Shaping a nanobody against a bacterial YdhG-like protein

The surface that the nanobody is modelled to cover on its target, a bacterial YdhG-like domain-containing protein, runs across strands, helices and the loops between them. It is rich in tyrosine, phenylalanine, methionine and proline, with some charged and polar side chains among them. All structures and outcomes here are computed, so each verdict describes the quality of a predicted interface and rests on no experiment.

The target sequence is MRTLLIAPYFMAMEDDRKLTAPNESHESLFDSVRPAARQRLEAIQAIVEQRVTDAERCVSYGMPAFRKKKIFFYFASFKNHIGIYPPVTEPAALVNELGPYRGLKGNLIFPHGEPLPIDLIGRVADALARQYAQEANA

The starting nanobody is ELQLVESGGGLVQAGGSLTVSCAASGFTSIFPFEGWSRQAPGKERELVAYIVLIGITYYEDTVKGRFTISRDNAKNTLYLQMNSLKPEDTAMYYCARKPLDYDSKLYWGQGTQVTVSG

Here is the predicted structure of the unmutated complex.
């Protein structure tokens, strides 16, 4: 079933805005995870919307995401953790504070068994929103 | 600079199996999208399979049940296991991977030839 819904991703891959399949939503993707993980994804969704009030919900690569002009924030539940992407590279104080959560490739890892640092994640959303507005000019 | 190198192609009899690989080098990569396309002589390149970061896969109808896409994150390598090969699977197989970077485009390897005889 999902394989038929993912085919459009290949056809629209050069523009992130074109990567959202018509039948995928945050709600439908949240339906596919365990209830505890769903609650954590909903908390992340809420803090991003609170912090970046002009963000739009979208789906890209089968992941719930947010965009303004471009997608700036991806989040997804994995077996043992929630991942947040892309890597935060500025400001330096935030990057240092994120050290305990950074994976080897710079993505953020929040284990399911530990408290979710919602305020910190909100600040990540702010930073990524600012960073990716500048990258639109590159 | 991101570089993709396919390997594992070759000549195989109908009904046989091959695994093709796509190694990535040149920078740290998170790949929300990774896939395989193929191009037979005189034909357009066509999608074969892909996998996204959360593990969802897609397979073109003619390869479903015969081909399996997978990845090894530690080796930064994408695989396509091809079983029950048919002469119509003969093609140049290209990997395509898109790093998680807003301005990043789909990167392609050089291709690896798969030839199915008989």
């Amino acid at each position: 079933m999902r394989t038929l819904l993912i085919a459009p991703y290949f056809m629209a891959m050069e523009d992130d805005r074109k990567l959202t399949a018509p039948n995928e939503s945050h709600e439908s993707l949240f339906d596919s995870v365990r209830p505890a993980a769903r609650q954590r994804l909903e908390a992340i969704q809420a803090i991003v919307e609170q912090r970046v009030t002009d963000a739009e919900r979208c789906v890209s690569y089968g992941m719930p995401a947010f965009r303004k002009k471009k997608i700036f924030f991806y989040f997804a539940s994995f077996k043992n953790h929630i991942g947040i992407y892309p890597p935060v590279t500025e400001p330096a104080a935030l990057v240092n504070e994120l050290g305990p959560y950074r994976g080897l490739k710079g993505n953020l890892i929040f284990p399911h068994g530990e408290p979710l640092p919602i305020d910190l994640i909100g600040r990540v959303a702010d930073a990524l929103a600012r960073q990716y507005a500048q990258e639109a000019n590159a | 600079e991101l570089q993709l190198v396919e390997s594992g192609g070759g000549l195989v009899q109908a009904g046989g199996s091959l695994t093709v690989s796509c190694a990535a080098s040149g920078f740290t990569s998170i790949f929300p999208f990774e896939g395989w396309s193929r191009q037979a002589p005189g034909k357009e390149r066509e999608l074969v399979a892909y996998i996204v970061l959360i593990g969802i896969t897609y397979y073109e109808d003619t390869v479903k049940g015969r081909f399996t896409i997978s990845r090894d994150n530690a080796k930064n390598t994408l695989y396509l296991q091809m079983n029950s090969l048919k002469p119509e699977d003969t093609a140049m197989y290209y990997c395509a991977r898109k790093p998680l970077d807003y301005d990043s485009k789909l990167y392609w390897g050089q291709g690896t030839q798969v030839t199915v005889s008989g």

Residues are numbered sequentially along each chain, not by an antibody scheme. Every substitution is in the binder, whose variable loops are CDR1, CDR2 and CDR3, and each round begins from the best design so far. At first that is the starting nanobody, which cannot be placed reliably on the target.

What happens when two tyrosines become aliphatic, with Y58V in CDR2 and Y102I in CDR3? The score is about the same, and the starting design stays. Both positions trade an aromatic ring and a hydroxyl for a smaller branched side chain, but neither design has a dependable pose from which to read contacts.

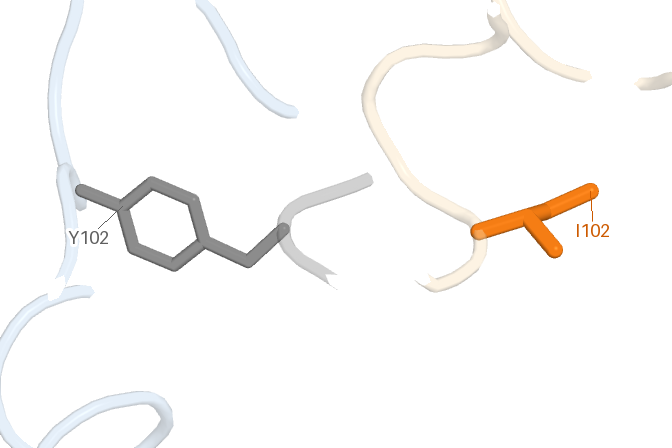
Y102I is shown with the old binder laid onto the new pose, the old side chain gray and the new one orange; target residues are blue in close-ups, but none is near enough to draw here. Throughout, dashed lines are the polar contacts of just the one model drawn; a bond that most other predictions lack is treated as absent in the text.

How does the design fare with Y50E in CDR2? It is inferior by the score, and the tyrosine is kept. A negative charge replaces a broad aromatic surface, though with the placement uncertain before and after, no particular contact explains the loss.

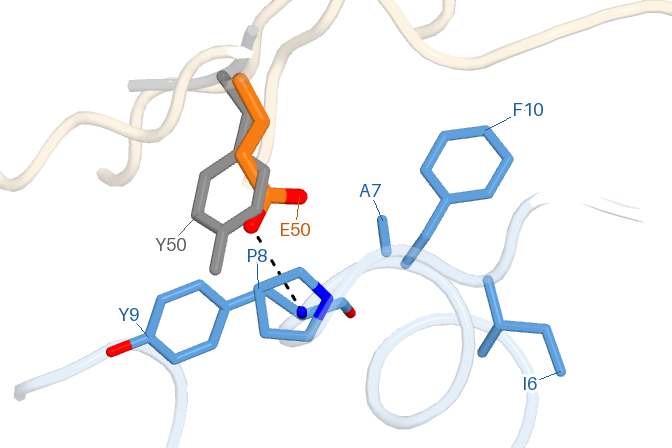
Y50E is shown with target residues I6, A7, P8, Y9 and F10.

What comes of pairing T57H in CDR2 with Y102F in CDR3? By the score, this variant is inferior to the start and is dropped. One substitution adds an imidazole ring and the other removes a hydroxyl. There is still no trustworthy pose, and either could be responsible.

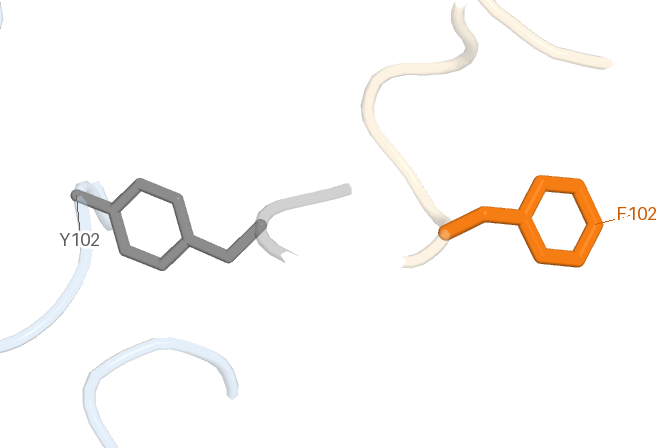
Y102F is shown with the old binder laid onto the new pose and no target residue within drawing range.

Does I56Q in CDR2 make a difference? The score hardly moves, so the isoleucine remains. Glutamine offers a neutral amide that can form hydrogen bonds, but the nanobody's position stays too uncertain to identify a partner for it.

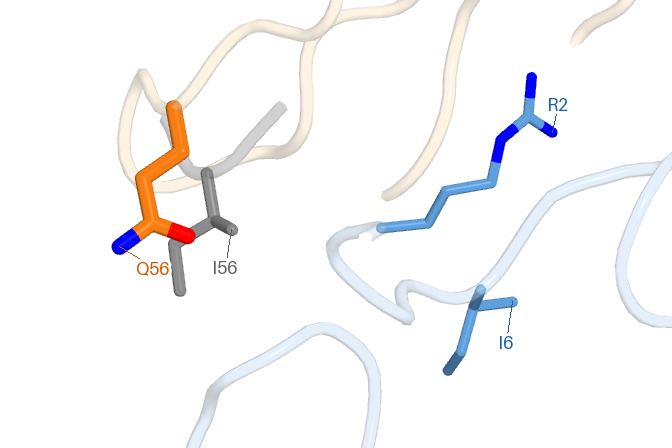
I56Q appears beside target residues R2 and I6.

Where do S29P in CDR1 and D103R in CDR3 take the design? It is superior by the score and becomes the best design so far. The nanobody now has a credible pose, in which the backbone of P29 hydrogen-bonds to the target's K105, while R103 only grazes the target's E135 and A136. Proline has no backbone NH to donate, but its carbonyl can accept a bond from lysine, and its ring may steady the loop. Reversing the charge at 103 could also ease repulsion near the glutamate. Since the substitutions arrive together, this round cannot divide the credit.

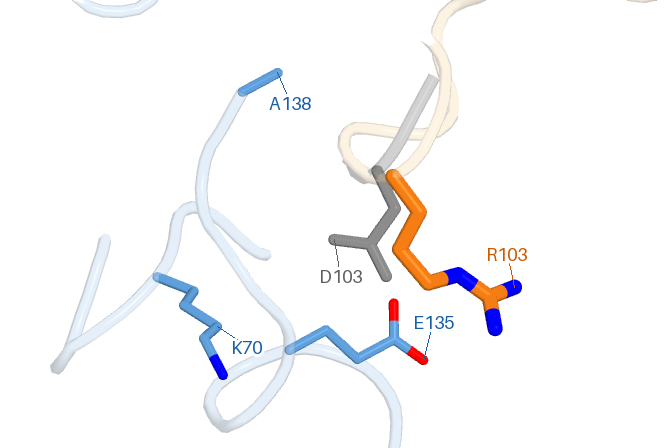
D103R is shown with target residues K70, E135 and A138.

What follows when two CDR1 residues grow, through P32F and G35A? The result is far inferior by the score and is discarded. Beforehand, P32 rests against the target's Y61 and G35 has no lasting contact with the target; afterwards, the pose is no longer reliable. Proline sits well against aromatic rings, and phenylalanine may be too large for that fit. The added methyl at 35 could also disturb the nanobody's own structure.

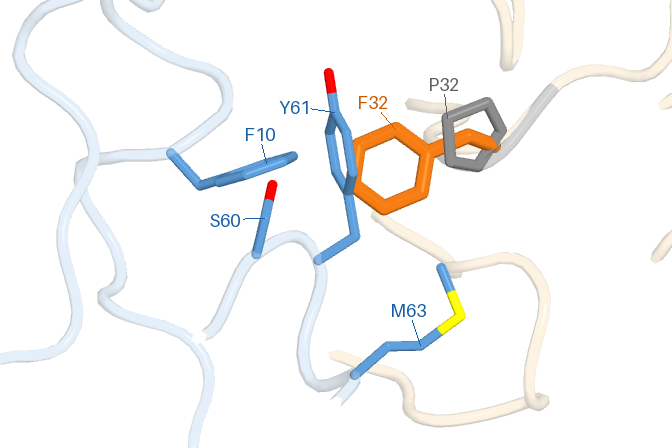
P32F is shown with the variant laid onto the earlier design's pose, among target residues F10, S60, Y61 and M63.

What is the effect of V52T in CDR2? The two designs score about level, and valine stays. Although the pose shifts, both side chains merely brush the target's Y61. Threonine has nearly the shape of valine, which may be all that so light a contact needs.

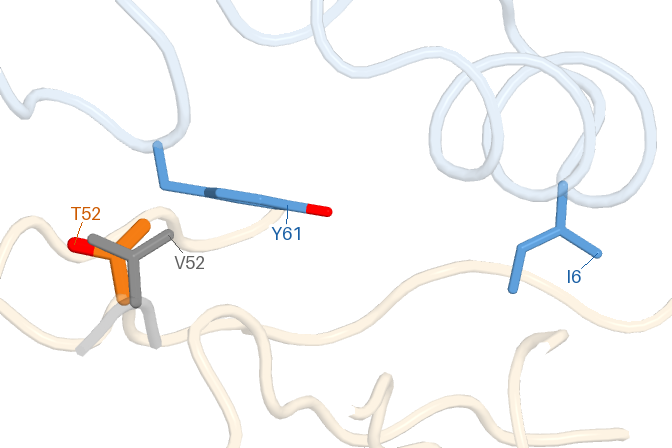
V52T is shown with target residues I6 and Y61.

How do F33D in CDR1 and L106F in CDR3 compare with the best design so far? They are inferior by a large margin in the score, and neither is kept. F33 lies against the target's F10 and Y61 before the change, whereas L106 has no consistent partner. The variant cannot be placed with confidence. Putting a carboxylate where an aromatic ring meets other rings is a plausible cause, because burying a charge costs it its surrounding water, but a contribution from L106F cannot be excluded.

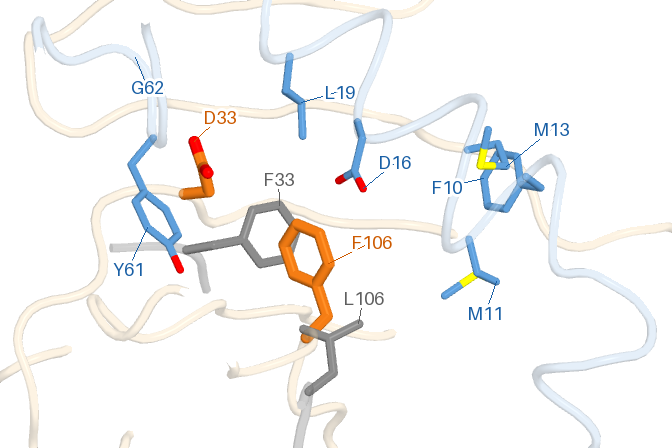
F33D and L106F appear among target residues including F10, M13, L19 and Y61.

What does Y50M in CDR2 do? It scores as inferior, so tyrosine is retained. Y50 has no regular partner on the target, while M50 lightly touches the target's F10 in an altered pose that also brings the binder's L100 against the target's Y61. These added contacts do not explain the decline.

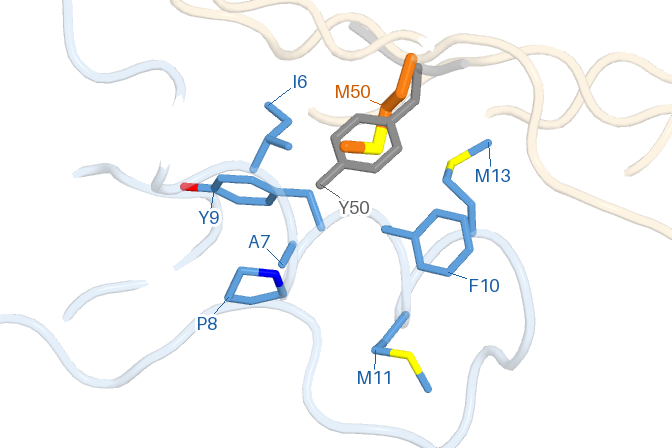
Y50M is shown near target residues including P8, Y9, F10 and M13.

How do Y50F and I54Q, both in CDR2, fare together? The pair is inferior by the score and is set aside. Y50 has no stable target contact, but I54 nestles against the target's G62, M63 and F78, and the variant's placement becomes uncertain. A polar amide probably suits that oily patch poorly. Still, every variant with Y50 replaced has lost ground, so its missing hydroxyl may matter too.

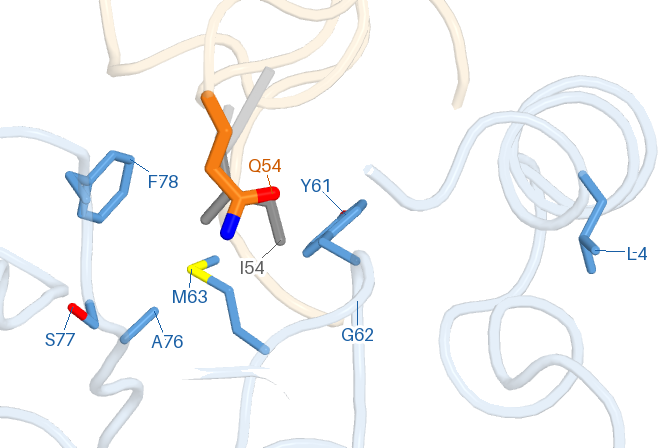
I54Q is shown with target residues including G62, M63, A76 and F78.

What results from I56R in CDR2 with L100I in CDR3? The variant is superior by the score, and both substitutions carry forward. Where I56 has no lasting partner, R56 forms a salt bridge with the target's E24. I100 meets the same target residues as the leucine: Y74, Y85 and P86. The nanobody also repositions, so that its S37 hydrogen-bonds to the target's Y9, and its R103 and L106 rest on the target's Y132 and M13 respectively. The charge pair is a plausible contributor, since neutral glutamine at 56 brought no gain, but that was tested in a different design, and the new branching at 100 may also help.

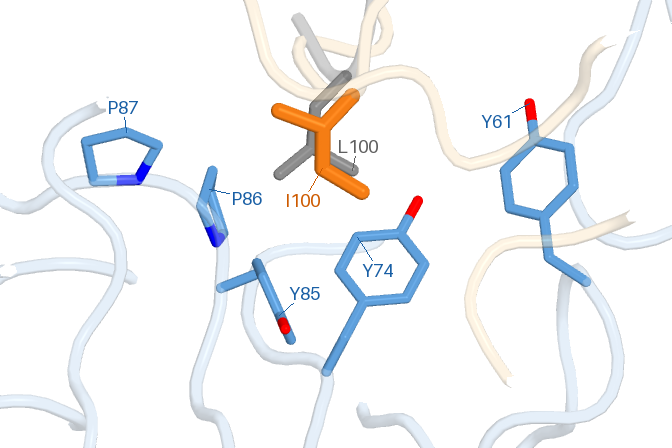
L100I is shown with target residues Y61, Y74, Y85, P86 and P87.

What happens with P29L in CDR1? Leucine is inferior by the score, and proline stays. The backbone hydrogen bond to the target's K105 gives way to a glancing contact, and the binder's N76 loses its own bond to that lysine, although the binder's T28 now leans on it. This suggests that proline's rigid ring holds the loop in a shape suited to bonding with K105.

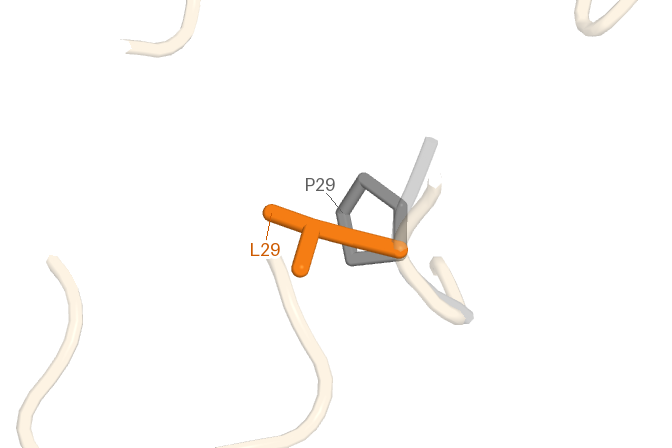
P29L is shown with no target residue near enough to draw.

Does Y58M in CDR2 change the standing? The score is essentially unchanged, and the substitution is not kept. Neither side chain engages the target consistently. Elsewhere, the binder's E44 gains a contact with the target's L5, while its S37 and R103 lose theirs with the target's Y9 and Y132.

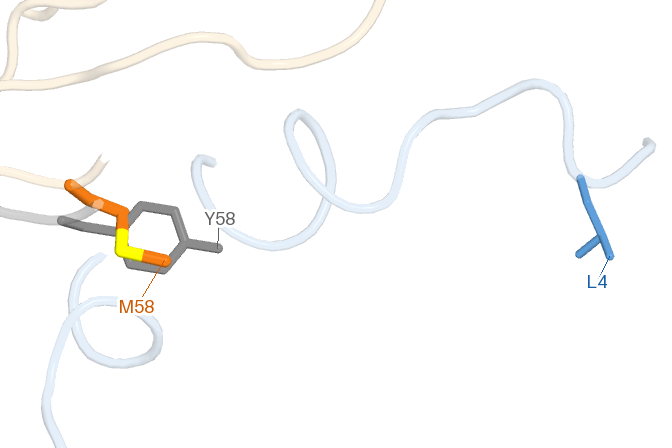
Y58M appears beside target residue L4.

How does I30L in CDR1 turn out? By the score it is inferior, so isoleucine remains. Both isomers sit against the target's Y85, K105 and N107, but the pose moves: the backbone of the binder's T28 bonds to K105, and the binder's W108 trades the target's Y9 for F10. The contacts offer no clear reason for the loss, though leucine's different branching may fit this spot less comfortably.

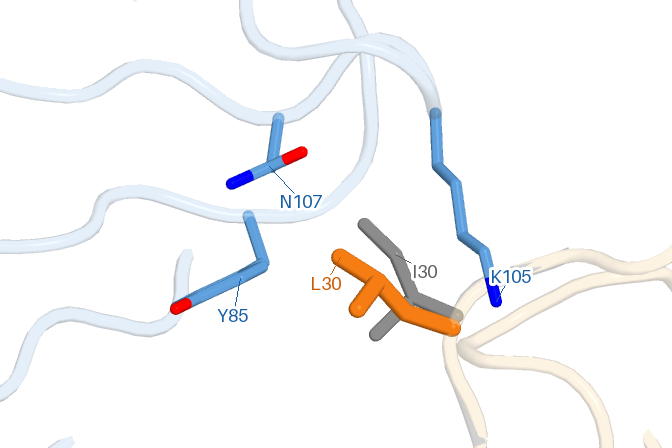
I30L is shown with target residues Y85, K105 and N107.

What about L53M in CDR2? It roughly ties with the best design so far, which keeps its leucine. Both side chains lie against the target's M63 and Y85, suggesting that either hydrophobic chain can serve. The nanobody shifts, and its S37 and W108 both part from the target's Y9 at no evident cost.

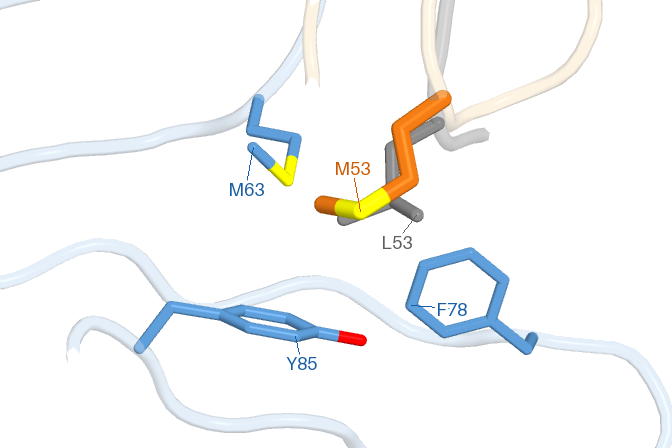
L53M is shown with target residues M63, F78 and Y85.

Where do T28R in CDR1 and D101Y in CDR3 lead? They give a design inferior by the score, and both are dropped. Position 28 only skims the target's K105 either way. D101 rests on the target's Y132, whereas the larger tyrosine just brushes Y132 and P86. The binder's Y102, R103 and S37 also lose contacts with the target's K70, Y132 and Y9 respectively. In exchange, its K98 bonds to the backbone of the target's M13 and E14, and its W108 meets the target's F10. The bulky ring may unseat this stretch of CDR3, though the substitutions are not tested apart.

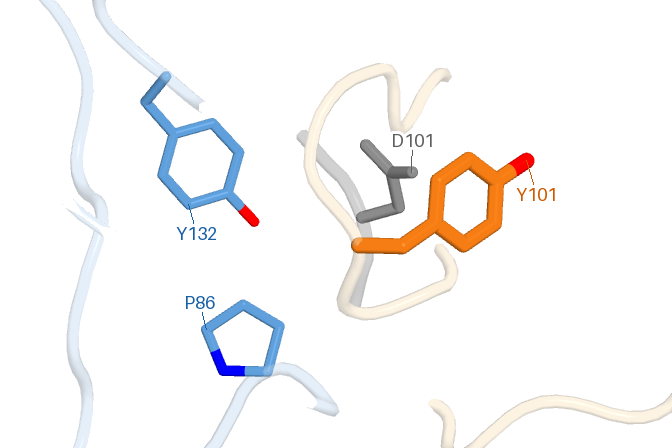
D101Y is shown with target residues P86 and Y132.

What does Y102P in CDR3 bring? Superior by the score, it becomes the best design so far. The tyrosine lies against the target's K70 and Y132 and hydrogen-bonds to the backbone of Y132. Proline gives up that bond and tucks against the target's I71, P86 and Y132. Elsewhere, the binder's T28 gains a backbone bond to the target's K105 and its W108 reaches the target's F10, while its S37 loses the bond to Y9. A compact nonpolar ring plausibly suits this hydrophobic corner, and it may stiffen CDR3 as well.

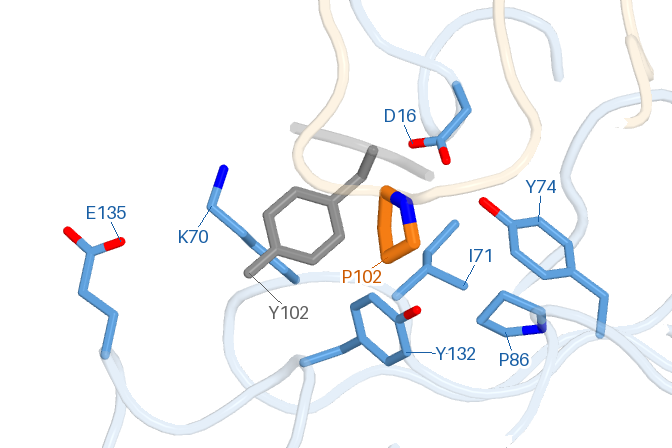
Y102P is shown with target residues including K70, I71, P86 and Y132.

How does the design respond to I30S in CDR1? It scores about the same, and isoleucine is kept. Serine still touches the target's Y85 but no longer K105 or N107. The binder's T28 loses its bond to K105, while its K98 gains a contact with the target's Y61. Since serine is tolerated and leucine is inferior, hydrophobic bulk alone seems not to be what matters here.

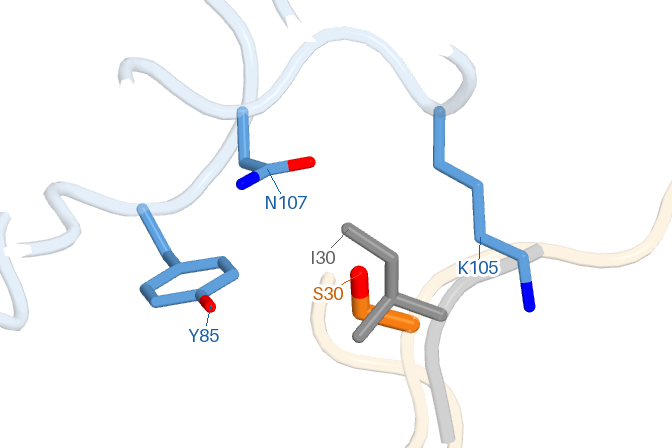
I30S is shown with target residues Y85, K105 and N107.

The best design overall carries S29P, I56R, L100I, Y102P and D103R. It is far superior to the start by the score, and its interface is predicted with confidence.

Its sequence is ELQLVESGGGLVQAGGSLTVSCAASGFTPIFPFEGWSRQAPGKERELVAYIVLIGRTYYEDTVKGRFTISRDNAKNTLYLQMNSLKPEDTAMYYCARKPIDPRSKLYWGQGTQVTVSG

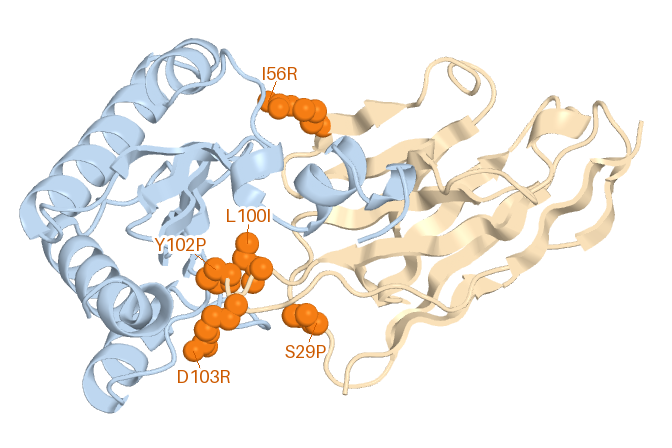
The whole final complex is shown with the target pale blue, the binder pale orange and the side chains that differ from the start as orange spheres.

The predictions favor a binder that covers the target's aromatic and nonpolar surface with closely fitting hydrophobic side chains. In CDR1, P32 and F33 meet the target's Y61. In CDR2, L53 and I54 cover the target's M63 and F78, with methionine an acceptable alternative at 53. In CDR3, I100 lies on the target's Y74, Y85 and P86, and a compact P102, flanked by D101 and R103, sits against the target's Y132. The binder's L106 and framework residues E44, R45, L47 and W108 extend the interface over the target's L5, Y9, F10 and M13.

The favored polar contacts are a positive side chain at 56 that reaches the target's E24, and hydrogen bonds to the target's K105 from the binder's N76 and its backbone at 28 and 29, where proline is preferred to leucine. Serine at 30, threonine at 52 and methionine at 58 make little difference. The predictions argue against leucine at 30 and against replacing Y50. Less certainly, because these changes come paired with others, they also discourage large rings at 32 and 101, a negative charge at 33 and a polar side chain at 54.